Designing a minibinder against a diatom S9 peptidase

The most distinctive residue of this site is the methionine at the very start of the target chain. It begins a short strand whose backbone is open to pairing, with helices and loops on either side. The target is a peptidase S9 prolyl oligopeptidase catalytic domain-containing protein from Bacillariophycidae, possibly just one domain of it. All structures and binding effects here are computed, and however plausible, none has been measured.

Target sequence: MVALQAPVSDREGAMQQEGYTENIASAEKMVQDGKGQEMVPRSYFWAPITAKRFVDLFSIGGVDDYFSSDYTDDELAQRLQHVGTHPNLHTALVAFSGSDEYIPSHVDRKLLSKRLVDAMNTLCIKDGNNSKNVAELLYLESGNHNLSKGPTDAKIFVDRISEILNQIN

Starting binder, 74 residues: GKPRVYIVLGGRFPNIRIEVVEINGKNYLVIIYRDEDGKEEVVKFEVDDDDVIVVSSSDSDDSFFKSDLLKLLS

Predicted complex (target, then binder):
Amino acid sequence: MVALQAPVSDREGAMQQEGYTENIASAEKMVQDGKGQEMVPRSYFWAPITAKRFVDLFSIGGVDDYFSSDYTDDELAQRLQHVGTHPNLHTALVAFSGSDEYIPSHVDRKLLSKRLVDAMNTLCIKDGNNSKNVAELLYLESGNHNLSKGPTDAKIFVDRISEILNQIN
Amino acid sequence: GKPRVYIVLGGRFPNIRIEVVEINGKNYLVIIYRDEDGKEEVVKFEVDDDDVIVVSSSDSDDSFFKSDLLKLLS
């Protein structure tokens, strides 16, 4: 099984911060200049990161940008549909927090969470016979990013992991 | 075959801890979380050491590792 707890967009979060436009332009220039394997300044990210990796995560349309709300459903499917076709994956549990403090206020959190799971399951429904959805949504409406605020949010998440692990056997 | 388990936690300040421990020659996935009263709860599952990848960050914005897991599934 896979469990993704609070899969939020790094790019949409970073776009809310001062300096995003300058930082992404600088990292893109480094990649264009053949310096993609060189580190960006430490002010750009909490950990050491190469210019190429920074561009891949944080640029609009970046190849590692999996969770952004401003993609179309087809664009999300292109990025995520391989989850539903992975030969050894029984379940992908997507635990999404409705009160996540890192998600921009303009984002419809419940809709986005459904769009992500539907994107992962795009090929699971194709042709219909004995098709099973691989991705499962656990939506915690009052949950914060680390599941510390709701009185039972951590328990709900762990209980669902426990149930899935017992079903796989 | 035992299941392969990949768990990626969100949060710079994780409320949930996940460890692989050996008890009497068997490996267990151990999940530790705090309930509403602040009491630690512990859940454990027998696993193979090679079948469990746990990614947890205590000091980071965590989407970095989620993208790496999704690439691994490609």

The binder's first strand pairs with target M1, A3 and Q5. Its other strands cover the target helix running through A154 and V158, while its own helix lies against target Y66, F67 and H82. At each step, a script makes two changes to the parent, the best design so far.

Step 1. What do I31F, in the binder's third strand, and E36N, in the following loop, do?

Result: The pair is predicted to be tolerated, and the parent stays. Phenylalanine keeps the isoleucine's contact with target V158 and also reaches I161, while asparagine meets target P151 as glutamate did. There seems to be room for a ring, but no evident reward.

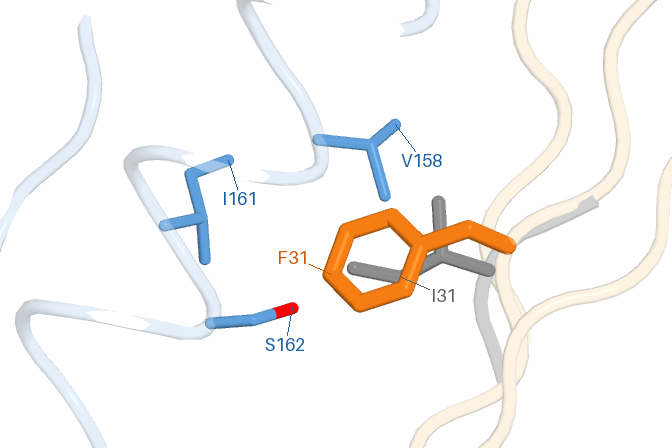
I31F beside target V158, I161 and S162, with the old side chain gray, the new one orange and target residues blue. Throughout, dashed lines are the polar contacts of just the one model drawn; the description keeps to bonds found in a majority of the models.

Step 2. How do E41R, in the fourth strand, and K66M, in the binder's helix, fare?

Result: Both together are predicted to be tolerated, leaving the parent in place. Binder position 41 has no lasting target contact with either charge. Methionine gives up the lysine's hydrogen bonds to the backbone of target Q5 and A6 but still lies against L4, P7 and F67, so nonpolar contact may suffice here.

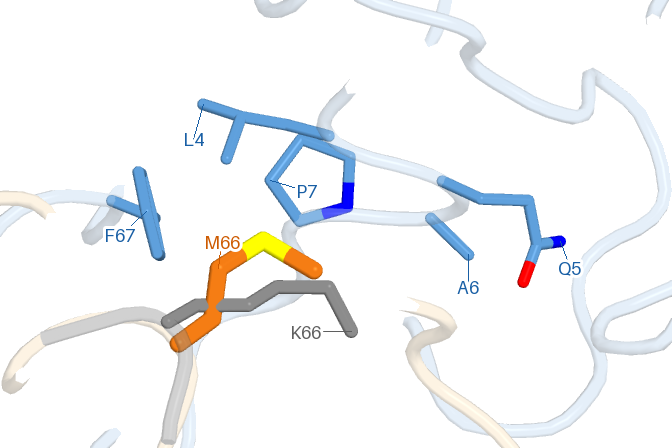
K66M with target L4, Q5, A6, P7 and F67.

Step 3. What follows from Y33T in the third strand and D62S in a loop?

Result: This combination is predicted to be damaging and is dropped. The tyrosine spans target A154, K155 and V158, whereas threonine reaches only V158. Serine merely grazes target W46, and the binder loop around N15 shifts its contacts. Lost coverage of the target helix is a plausible cause, though neither change is tested alone.

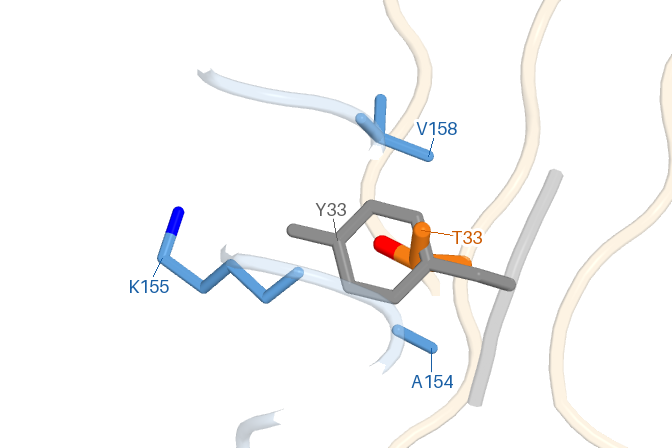
Y33T with target A154, K155 and V158.

Step 4. What about D35G, in the third strand, with the loop change S63A?

Result: The predicted verdict is tolerated, so the parent is unchanged. Binder position 35 only brushes target P151 before and after. Unlike the serine, the alanine rests against target W46 and makes a backbone hydrogen bond to R53, without a clear overall gain.

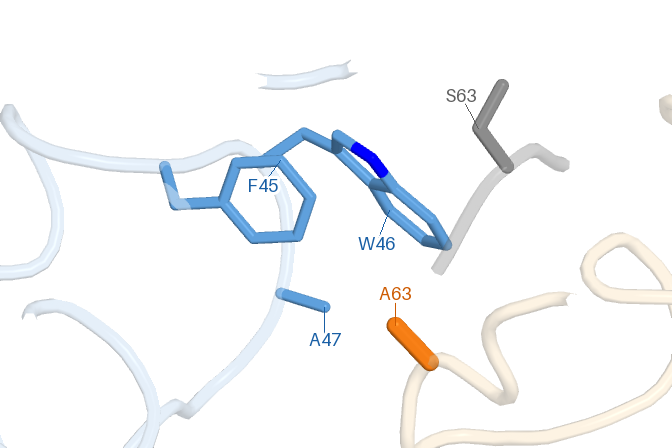
S63A near target F45, W46 and A47, with the old binder laid onto the new pose.

Step 5. How does the binder take L9A in its first strand and L70M in its helix?

Result: These changes are predicted to be tolerated and are not kept. Alanine loses the leucine's contact with target F157. Methionine keeps target Y66, F67 and H82 and adds L4 and L80, so a loss and a gain may cancel. The binder's N15 loop shifts as in step 3, suggesting that this shift alone does little harm.

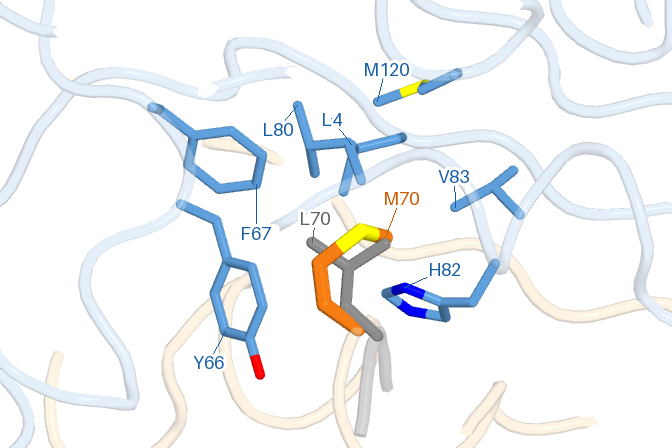
L70M among target L4, Y66, F67, L80, H82, V83 and M120.

Step 6. What happens with I7L in the first strand and the charge reversal K71E in the helix?

Result: The two are predicted to be tolerated, and the parent holds. Leucine sits more loosely against target A3 and I161. The lysine forms a salt bridge with target D64 but also lies near the positive R53, and glutamate engages neither. Losing an attraction along with a repulsion may cost little.

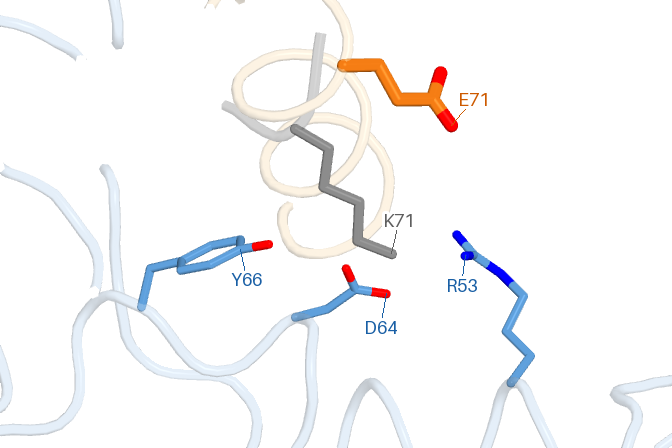
K71E with target R53, D64 and Y66.

Step 7. What is the effect of I31M in the third strand and S74G at the binder's tail?

Result: Again the changes are predicted to be tolerated, with no new parent. Methionine, like phenylalanine earlier, adds target I161 to V158, so this position appears to accept varied hydrophobic shapes. Glycine, like serine, hardly reaches target H82.

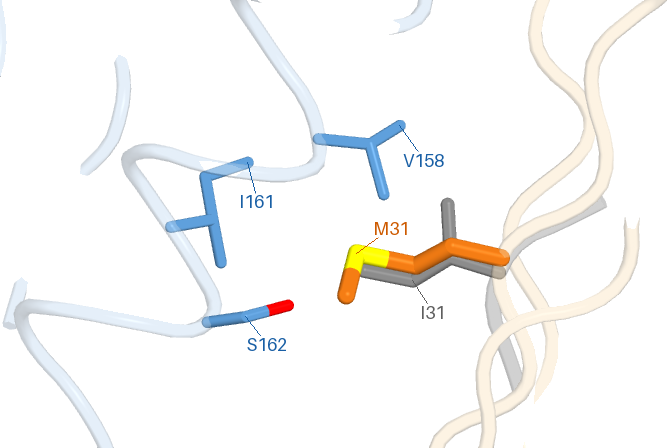
I31M with target V158, I161 and S162.

Step 8. How do I16K, in the second strand, and K71N, in the helix, play out?

Result: The pair is predicted to be severely damaging and is discarded. No reliable bound arrangement emerges, so the new contacts are unknown. In the parent, binder I16 sits against target A154 and F157, where burying a charge should be costly. Since step 6 removes the K71 salt bridge without evident harm, I16K is the likelier culprit.

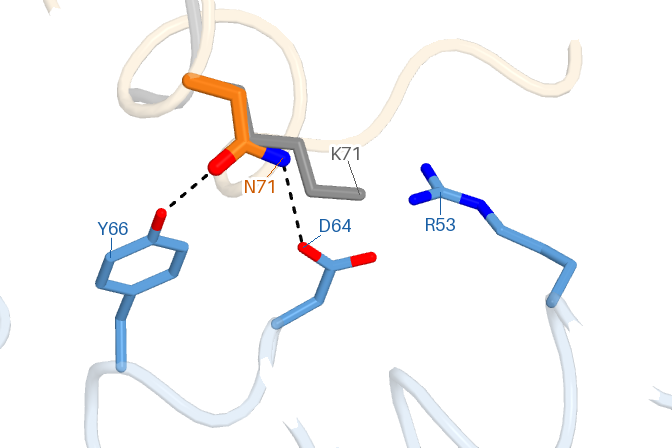
K71N with target R53, D64 and Y66.

Step 9. What does I7L do alongside the loop change P14G?

Result: This version is predicted to be tolerated, and the parent remains. Leucine keeps target A3 but loses I161, and binder L9 slips off target F157. Glycine skims target N146 just as proline did. The contacts do not explain why these losses cost so little.

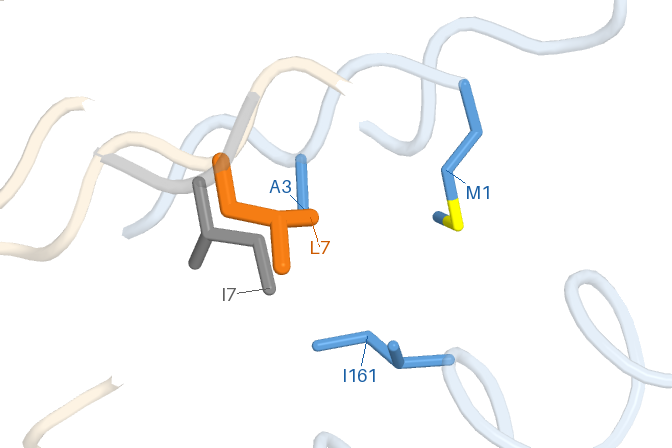
I7L with target M1, A3 and I161.

Step 10. Where do S60W, in a loop, and K66V, in the helix, lead?

Result: They are predicted to be tolerated and are not carried forward. Tryptophan, like serine, finds no stable partner on the target. Valine loses the lysine's hydrogen bonds but keeps target L4, P7 and F67, echoing the methionine of step 2.

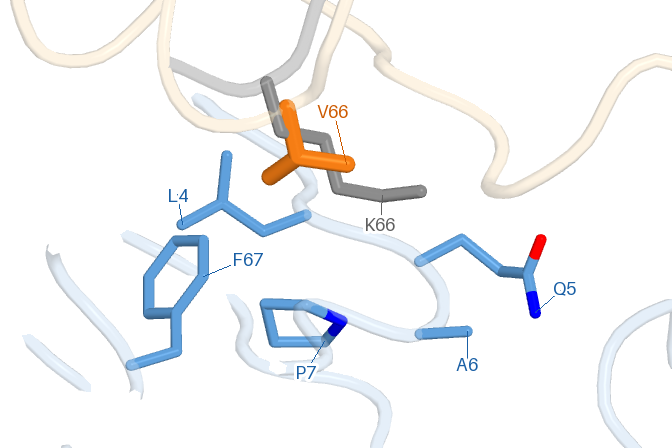
K66V with target L4, Q5, A6, P7 and F67.

Step 11. What comes of Y6L and I16L, in the first and second strands?

Result: The double change is predicted to be damaging, so the parent stands. Binder L6 preserves the backbone pairing with target M1 and A3 and the contact with V2. Binder L16 keeps target F157 but loses A154, as does binder Y33. With step 8, this suggests that position 16 is sensitive to shape as well as charge, although Y6L may contribute.

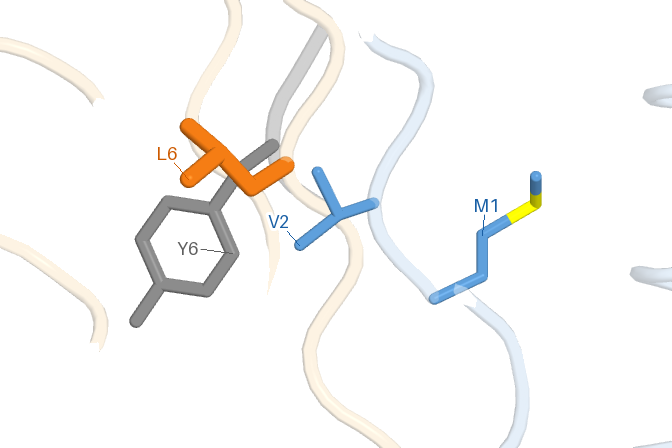
Y6L with target M1 and V2.

Step 12. How about V8A in the first strand and S74Q at the tail?

Result: This pair is predicted to be advantageous and becomes the parent. Alanine retains the valine's backbone hydrogen bonds with target A3 and Q5. Glutamine lies against target H82, which serine and glycine scarcely reach. The longer side chain may help, but the two effects cannot be separated.

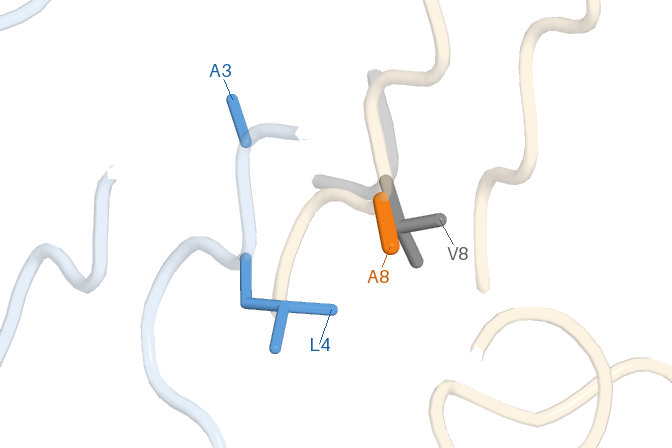
V8A with target A3 and L4.

Step 13. What do K2E, near the binder's start, and L73F, in its helix, bring?

Result: The prediction is that they are tolerated, and the step 12 parent stays. Glutamate loses the lysine's faint contact with target N169. Phenylalanine keeps target V2 and H86 and adds L89, but the larger hydrophobic group brings no clear benefit in this pairing.

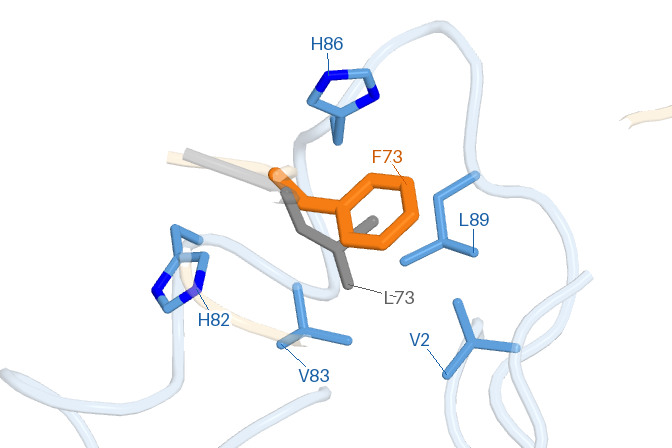
L73F with target V2, H82, V83, H86 and L89.

Step 14. How does the first strand respond to R4L and A8E?

Result: Together they are predicted to be damaging and are set aside. Binder position 4 loses its backbone hydrogen bonding with target M1, and position 8 loses its pairing with A3 and Q5. A charged side chain may fit poorly beside target L4, where valine and alanine both sit, but R4L could share the blame.

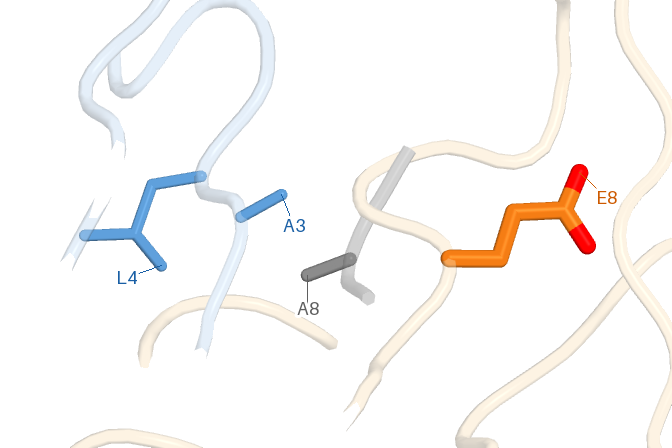
A8E with target A3 and L4.

Step 15. What happens when F13N and N15Y alter the loop after the first strand?

Result: The changes are predicted to be advantageous, giving a new parent. Binder F13 bonds to target N146 through its backbone, whereas N13 hydrogen-bonds to the backbone of both N146 and L147. It thus takes over the L147 bond from binder N15, while the new tyrosine spreads across target S148, G150, P151 and A154. Binder E41 also gains a salt bridge with target K155. The two changes look complementary, though neither is isolated.

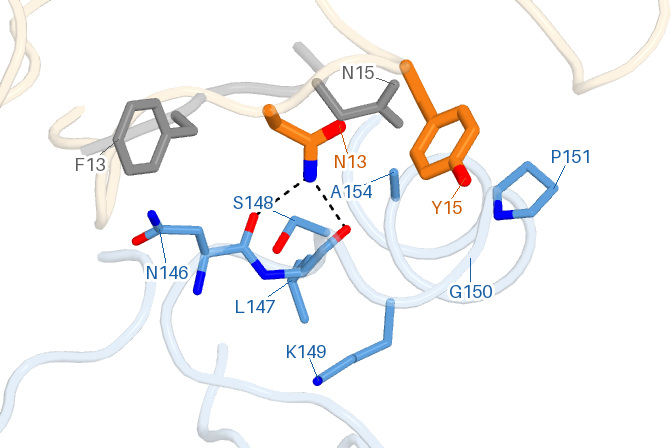
N15Y and F13N with target N146, L147, S148, K149, G150, P151 and A154, the old binder laid onto the new pose.

Step 16. What do R4I, in the first strand, and D62L, in a loop, do?

Result: This pair is predicted to be advantageous and is kept. Isoleucine preserves the arginine's backbone pairing with target M1 and adds contact with L89. Binder L62 gives up the aspartate's faint touch on target W46. Isoleucine's preference for strands may help, since leucine loses the pairing in step 14, but that comparison is clouded by A8E.

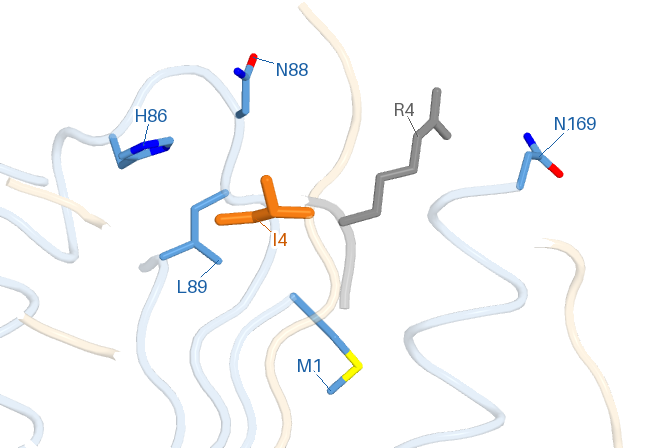
R4I with target M1, H86, N88, L89 and N169.

The best design carries R4I, V8A, F13N, N15Y, D62L and S74Q. It is predicted to be a large improvement on the start, with a confidently modelled interface.

Final binder: GKPIVYIALGGRNPYIRIEVVEINGKNYLVIIYRDEDGKEEVVKFEVDDDDVIVVSSSDSDLSFFKSDLLKLLQ

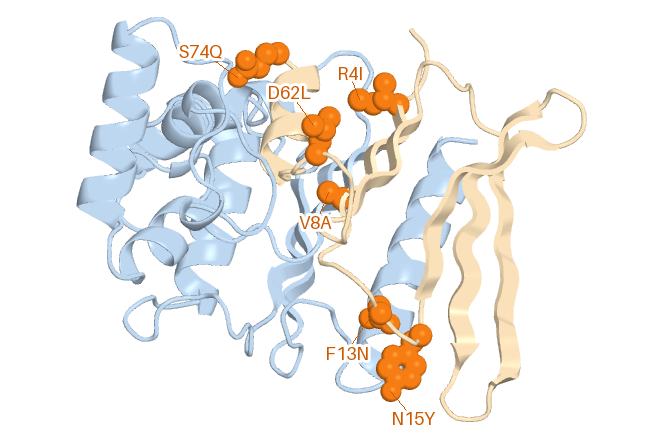
The whole final complex, with the target pale blue, the binder pale orange and side chains that differ from the start as orange spheres.

For this target, the predictions favor intact backbone pairing with M1, A3 and Q5, with isoleucine at binder position 4 and a small, uncharged residue at 8. They favor covering the target helix around A154, F157 and V158 with isoleucine at binder position 16, tyrosine at 33 and a hydrophobic side chain at 31. In the binder's loop, asparagine at 13 for backbone bonds and tyrosine at 15 for broad contact do well together.

The binder's helix is more forgiving, accepting varied side chains at 66 and 71 and larger hydrophobic ones at 70 and 73, while glutamine at 74 reaches target H82. The predictions argue against a charge or even leucine at binder position 16, a small residue at 33 and glutamate at 8, though each of these warnings rests on paired changes.